The starting design was an 82-residue helical minibinder, set against a STAS domain-containing protein from Streptomyces.

Target sequence: MHGEQETFQLTKPVDGALVLTVVGEVDVDDGEAAQEMANRVCRGDQRLSVVDLSRTTFMSSDFLNVLLRLYHHHRNHERRLVFVLPGGAALTPLQVTGLDAVLTTAPDLESALAF

Starting binder: MSEKSKAARRPIAIAMGEGGIKAGVRAAIEVRKEASLEDAKILLKYLKRNAKNKPKYRKYVERLLKGEDPDKVLKEFEKEIQ

Backbone model:
């Protein structure tokens, strides 16, 4: 059976857009994988990047730094970056850091892709 | 920026940054001195989980969660990391 869920998934559901989907917990042990995914997003030529956190249940502080790195990269390259935020307890770190006020967000993936 | 967002950013940004847990312990001490007990507990529980593989730093976060005097914790933390 080939059914293992990947924490990080990259897809291109439409032309010109790259979606990084994050599922479950991004723990302190996931740092290298998170940085590698950020590298791949930054190296891409897409006009729109979406980070879909709607199925994320925990984010380490190191992962919040990865999100901030993506934010700065996209601003510096005039590339659009949109987040779909998590619910529940996973949202709290974004709220206490103030990142939820800095990031461009959409309520779901369909809305994010319309940017 | 909101005033609430600005007030919270320094301790959390340090916890998010380089060295993470070490800077986070310092930030947690500062927050414990200045924030409501409930707000400090939210941050401290988050930092404790981030320190799961670093028991040297996690023990200071646990002491702050238990209500220990933050000045005592700071003094001992500073001595250990020198």
């Amino acid at each position: 059976m080939h059914g293992e869920q990947e924490t990080f998934q990259l897809t291109k559901p439409v032309d010109g857009a790259l979606v990084l989907t994050v599922v479950g917990e991004v723990d302190v042990d996931d740092g290298e994988a998170a940085q590698e995914m950020a590298n791949r997003v930054c190296r891409g030529d897409q006009r729109l990047s979406v980070v879909d956190l709607s199925r994320t249940t925990f984010m380490s502080s190191d992962f919040l730094n990865v999100l901030l790195r993506l934010y700065h990269h996209h601003r510096n390259h005039e590339r659009r970056l949109v987040f779909v935020l998590p619910g529940g307890a996973a949202l709290t770190p974004l709220q206490v850091t103030g990142l939820d006020a800095v990031l461009t967000t959409a309520p779901d993936l369909e809305s994010a892709l319309a940017f | 920026m909101s005033e609430k967002s600005k007030a919270a950013r320094r301790p959390i940004a340090i916890a998010m940054g380089e060295g993470g847990i070490k800077a986070g312990v310092r930030a947690a001490i500062e927050v414990r001195k200045e924030a409501s007990l409930e707000d400090a507990k939210i941050l401290l529980k988050y930092l404790k989980r981030n320190a799961k593989n670093k028991p040297k730093y996690r023990k200071y976060v646990e002491r702050l969660l238990k209500g220990e005097d933050p000045d005592k914790v700071l003094k001992e933390f500073e001595k250990e990391i020198q």

Most contacts came from the binder's third helix. There, I42 rested on target T92, Y46 lay against target F58 and P93 while hydrogen bonding to the backbone of M59 and S61, R49 formed a salt bridge with target E25, and N50 hydrogen bonded to target S61. In the following loop, K52 paired with the target's D27 and D29, and N53 also reached D29. From helix 1, M16 made a backbone hydrogen bond to target N65.

All structures here were modeled, and every statement about binding is a prediction drawn from those models, not a measurement. Substitutions always refer to the binder, and each candidate was built from and compared with the reference, the best design up to that point.

## Candidate 1

I21L/K22R/N50E scored far below the starting design. Positions 21 and 22, in helix 2, had no steady contact with the target, whereas N50 had bonded to both the backbone and side chain of target S61. Glutamate lacks asparagine's hydrogen bond donor and adds negative charge near an acidic surface, which makes it the likeliest culprit, although the complex could not be modeled reliably.

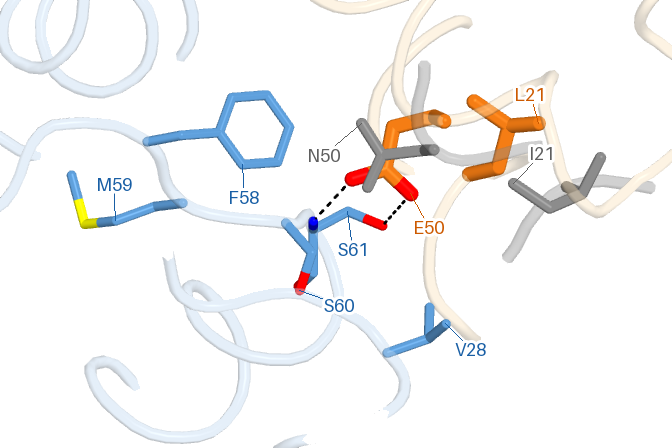
N50E and I21L are shown with target V28 and F58 to S61, with old side chains in gray, new ones in orange and target residues in blue. Throughout, dashed lines are the polar contacts of just the one model drawn; the text goes by what most predictions agree on, which may be fewer bonds.

## Candidate 2

With A8P/M16R, predicted affinity fell. Both sites lie in helix 1, where A8 had no lasting contact and M16 had bonded through the backbone to target N65. Proline may have disturbed the helix, or arginine may have fitted poorly; the binder's placement was too uncertain to tell.

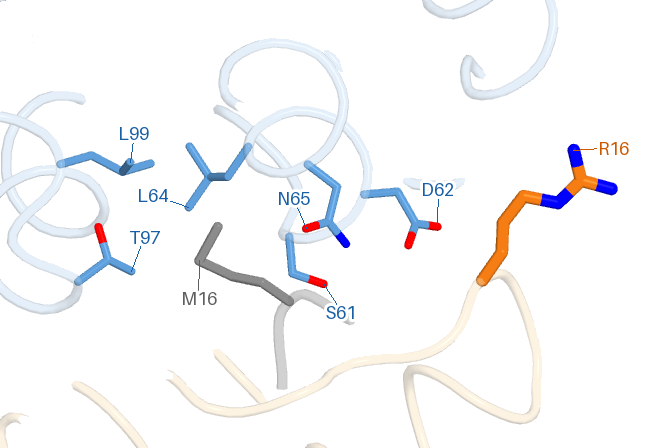
M16R is overlaid on the reference pose near target S61, L64 and N65.

## Candidate 3

The predicted effect of I12M/R49V was strongly negative. I12 had only grazed target V96, but R49 had paired with target E25 and leaned on F58. No dependable pose emerged, though a short, uncharged valine could not have kept that salt bridge.

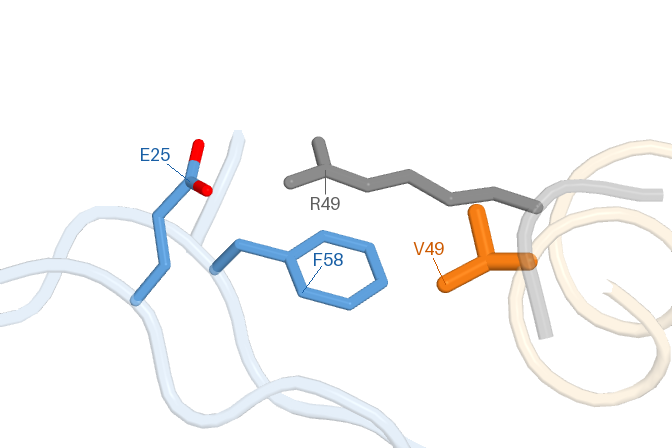
R49V is laid onto the reference pose beside target E25 and F58.

## Candidate 4

Predicted binding was much weaker for G17Y/Y46T/R49W. A bulky ring replaced the glycine that had brushed target N65, while both binder residues lying on target F58 changed. Losing the Y46 ring and the R49 charge could explain the result, so this candidate, which had no clear binding position, said little about position 17.

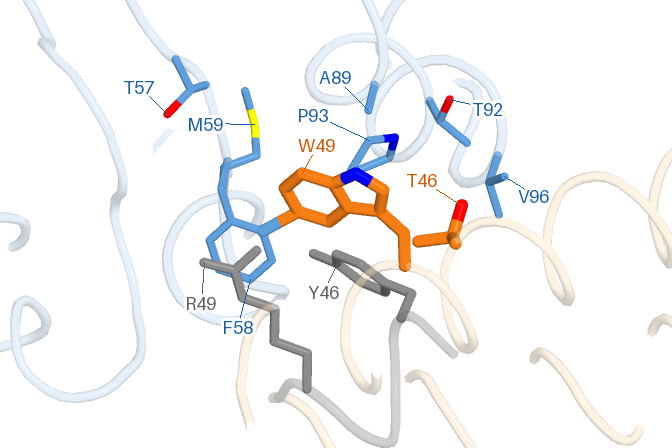
Y46T and R49W appear with target F58, M59, T92 and P93.

## Candidate 5

A8L/N53R scored below the reference. A8 had made no steady contact, and N53 had hydrogen bonded to target D29. Arginine might seem a natural partner for aspartate, but its length may not have suited this loop position. The model was too uncertain to confirm that.

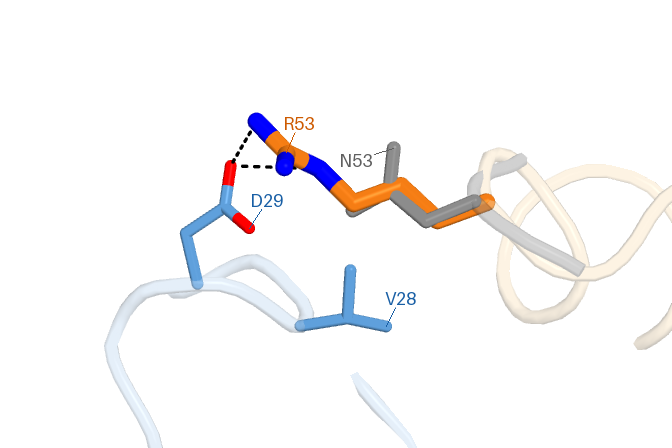
N53R is shown next to target V28 and D29.

## Candidate 6

S5E/I12G/G17L left predicted affinity about unchanged, and the starting design remained the reference. L17 settled against target L64 and T97 and made a backbone hydrogen bond to N65. Meanwhile, G12 gave up isoleucine's faint touch on target V96, and position 5 stayed clear of the interface. Glycine tends to destabilize helices, so a cost at position 12 may have canceled a gain at 17.

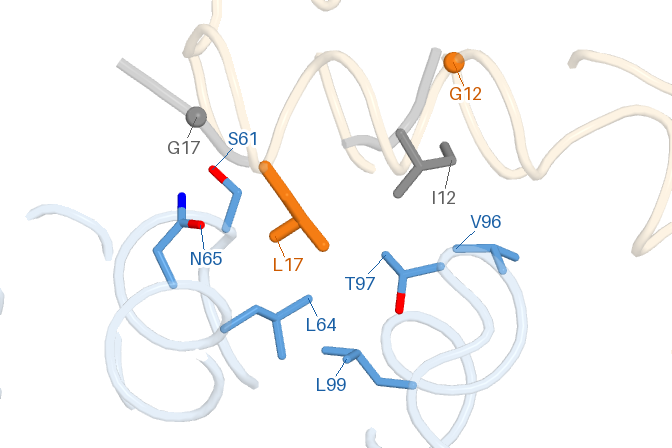
G17L and I12G are drawn with target L64, N65, V96 and T97.

## Candidate 7

Predicted affinity fell steeply with M16R/N50S, and the binder could not be placed with confidence. Serine is polar but shorter than asparagine, and may have failed to reach target S61 as N50 had. M16R had also appeared in candidate 2, so either substitution could have contributed.

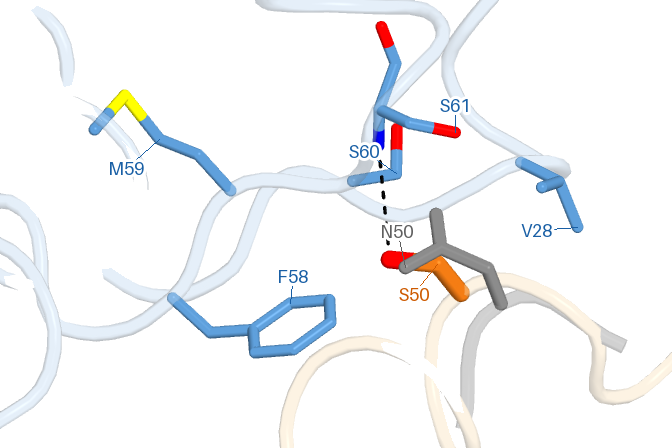
N50S is shown among target F58, M59, S60 and S61.

## Candidate 8

R9F/G17L/I42Y scored far above the starting design and became the reference. The binder shifted, and helix 1 gained a hydrophobic footing. F9 lay on target T92 and V96, where arginine had made no steady contact. L17 nestled among target L64, N65, L68 and T97, with a backbone hydrogen bond to N65.

Binder R10 also gained a bond to the backbone of target V96, while position 42 left target T92 and N50 lost its bond to the side chain of target S61. Burying more nonpolar surface probably outweighed those losses, but G17L cannot take sole credit, since candidate 6 had carried it without a net gain.

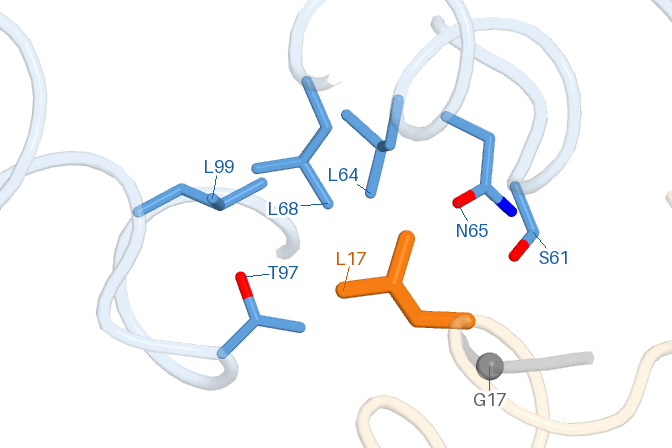
G17L is shown with target L64, N65, L68 and T97, with the old binder laid onto the new pose.

## Candidate 9

For R49P/N50K, predicted binding was far weaker than for the new reference. R49 had engaged target E25 and F58, and N50 had met target S60 and the S61 backbone. Proline removed the charge at 49 and probably distorted helix 3, while lysine is a poor mimic of a compact amide. No trustworthy arrangement of the complex was found.

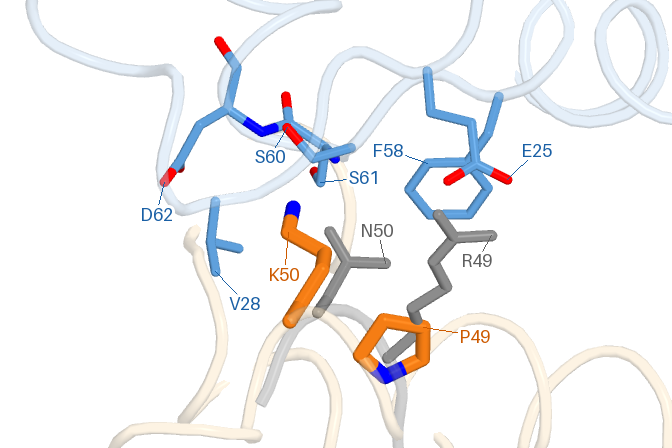
N50K and R49P are superimposed on the reference pose near target E25, F58, S60 and S61.

## Candidate 10

M1I/Y46F had a negative predicted effect. I1 still touched target T92, and F46 kept the ring contacts with target F58 and P93. Without the tyrosine hydroxyl, however, the hydrogen bonds to the target backbone at M59 and S61 disappeared. That loss is the most plausible cause, and new contacts from binder K6 to target V96 and from binder Y42 to target A89 and T92 apparently did not offset it.

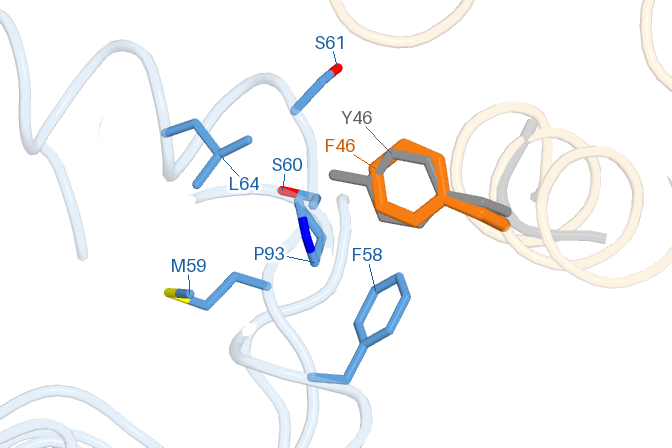
Y46F is drawn beside target F58, M59, S61 and P93.

## Candidate 11

With Y46A/N50I, predicted affinity fell sharply and the pose became unreliable. Y46 and N50, one helical turn apart, had together held the target's stretch from F58 to S61. Neither new side chain can hydrogen bond, and alanine would cover little of the surface that the ring had occupied.

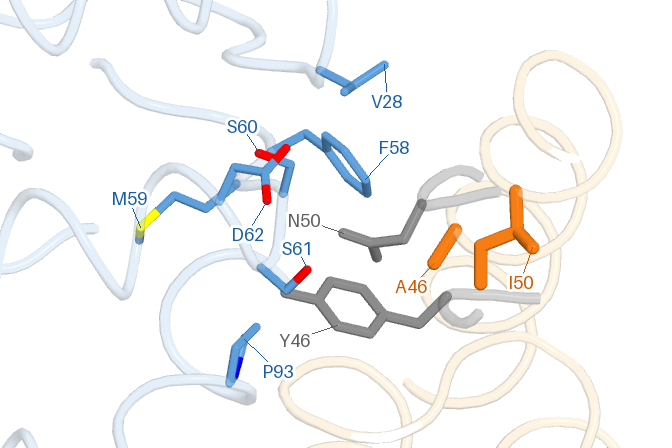
Y46A and N50I appear with target F58 to S61 and P93.

## Candidate 12

Predicted affinity rose with F9L/M16L, and both substitutions were carried forward. L9 only skimmed target V96, where phenylalanine had covered both T92 and V96, and L16 rested on target S61 as methionine had. The gains came elsewhere in helix 1, as K6, A13 and I14 met target Q95, V96 and T97, respectively. A smaller residue at 9 may have let the helix sit closer, though its effect was not separated from that of L16.

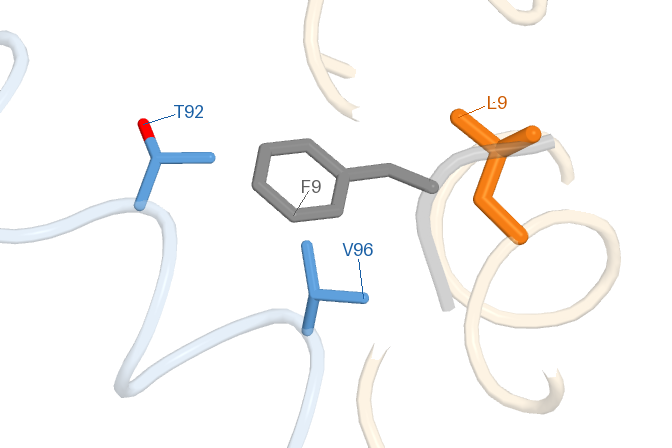
F9L is shown beside target T92 and V96.

## Candidate 13

Y42V/R49K/N50H scored below the reference. Much of the interface survived: V42 touched target T92, K49 held target E25 and F58, and H50 kept the bond to the target's S61 backbone while also reaching V28. Missing were Y42's bond to the backbone of target A89, R49's second salt bridge to target D27, and L17's contact with target L68. These losses may have added up, with lysine less able than arginine to span two acids.

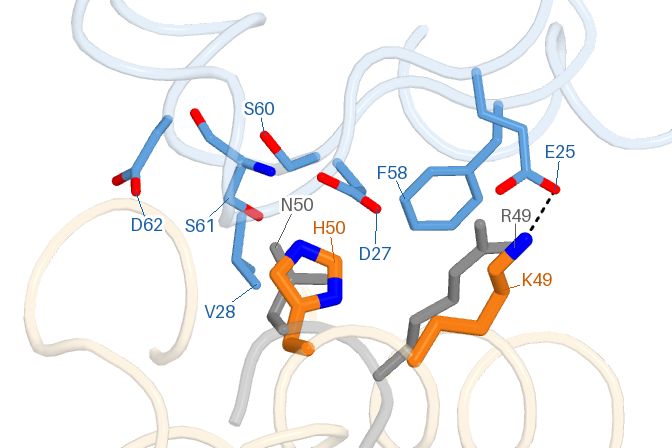
N50H and R49K are drawn with target E25, D27, V28, F58 and S61.

## Candidate 14

Predicted binding weakened greatly with R10I/R49I/K52R, which gave no convincing pose. R10 had contacted target V96, R49 had bridged target E25 and D27, and K52 had paired with target D27 and D29. K52R preserved the charge, so the lost salt bridges at 49 are an easier explanation, although all three changes could have mattered.

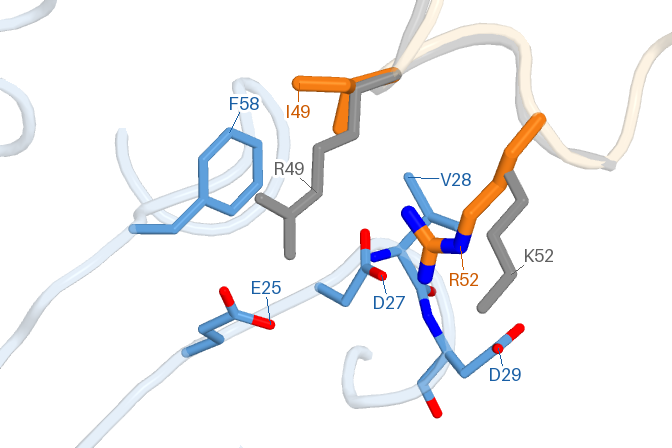
R49I and K52R are overlaid on the reference pose near target E25, D27, D29 and F58.

## Candidate 15

The predicted effect of L43A/Q82N was positive, making this the new reference. A43, in helix 3, lost leucine's contact with target V96, and terminal position 82 had no steady contact before or after. Binder L9 now sat more firmly on target V96, and L17 added a backbone hydrogen bond to target S61, but binder K6, R10 and A13 each lost an interaction. These exchanges do not clearly explain the improvement.

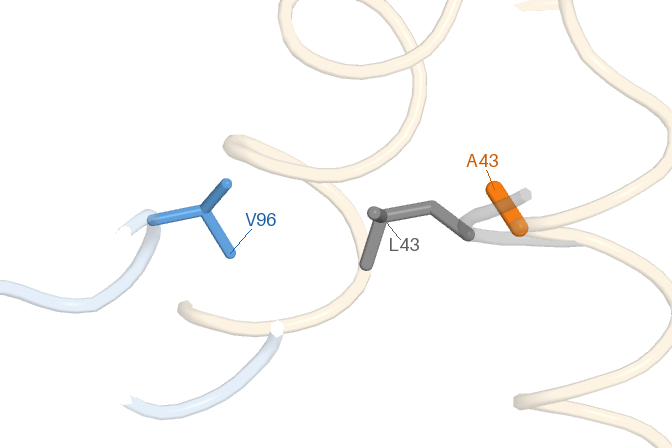
L43A is shown with target V96.

## Candidate 16

L9E/N50E scored far below the reference. One glutamate replaced the leucine on the target's nonpolar V96, and the other replaced the amide bonded to the target's S61 backbone. The binding geometry was left unresolved, but burying a negative charge at either site would probably be costly.

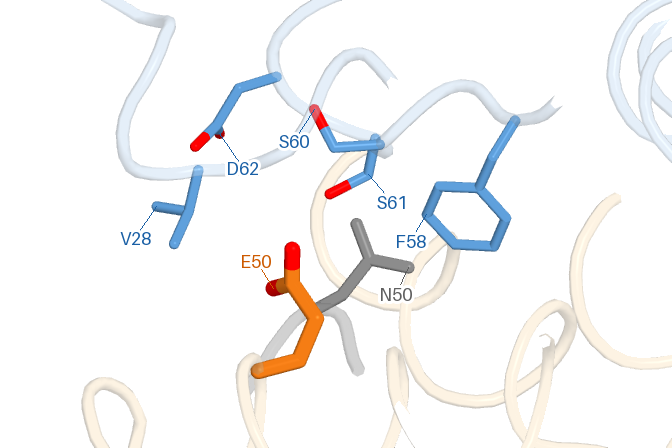
N50E appears among target V28, F58, S60, S61 and D62.

## Candidate 17

Predicted affinity fell a long way with L16T/L17S. T16 still touched target S61, but S17 lost all of leucine's packing against target L64, N65, L68 and T97. The serine hydrogen bonded to target N65, and binder Y46 gained bonds to target S61. Those polar contacts seem to have been a poor exchange for a buried leucine.

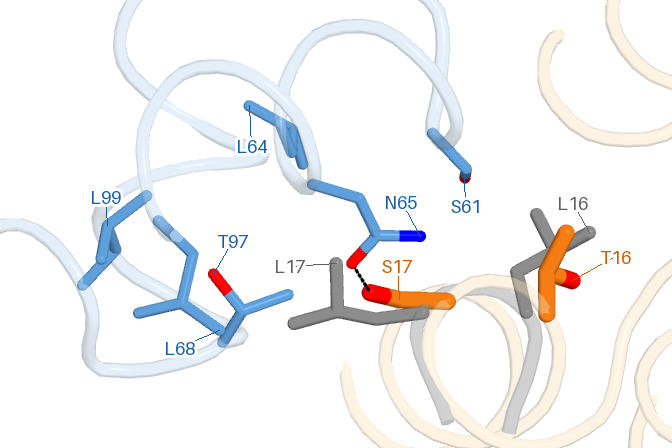
L17S and L16T are drawn with target S61, L64, N65, L68 and T97.

## Candidate 18

K6I/G20A had a large negative predicted effect, and the binder's position could not be established. K6 had lain against target V96, while G20, in the loop after helix 1, had no steady target contact. The contacts offer no clear explanation, though that turn may need a backbone shape that glycine adopts more easily than alanine.

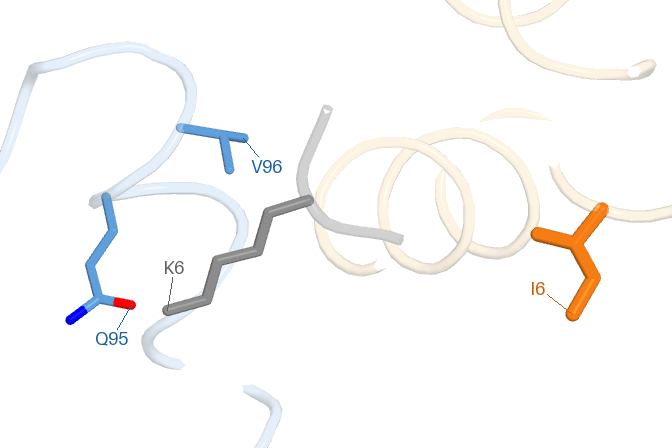
K6I is laid onto the reference pose beside target Q95 and V96.

## The best design and what the target favors

Candidate 15 was the best of the series. It carried R9L/M16L/G17L/I42Y/L43A/Q82N relative to the starting design, scored far above it, and had a confidently modeled interface.

Final binder: MSEKSKAALRPIAIALLEGGIKAGVRAAIEVRKEASLEDAKYALKYLKRNAKNKPKYRKYVERLLKGEDPDKVLKEFEKEIN

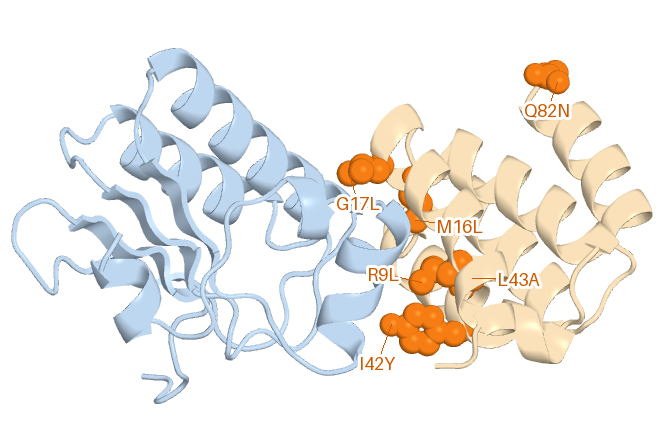
The whole final complex is shown with the target in pale blue, the binder in pale orange and the side chains that differ from the start as orange spheres.

Because substitutions always came in groups, the preferences at single positions are inferences. Along helix 3 and the following loop, the predictions favor precise polar chemistry. Tyrosine at 46 supplies a ring for target F58 and P93 and a hydroxyl for the M59 backbone, and asparagine at 50 fits the target's S60 and S61. Arginine at 49, lysine at 52 and asparagine at 53 complement the target's acidic E25, D27 and D29.

Along helix 1, the predictions favor nonpolar packing. Leucine at 17 fills the space between target L64, N65, L68 and T97, supported by L16 on target S61 and I14 on target T97. Leucine at 9 covers target V96 together with binder K6 and R10.

The predictions argue against removing the hydroxyl or ring at 46, the positive charge at 49 or the amide at 50. They also suggest avoiding a small polar residue at 17, charge at 9 or 16, proline within the contacting helices and, more tentatively, replacement of the loop glycine at 20.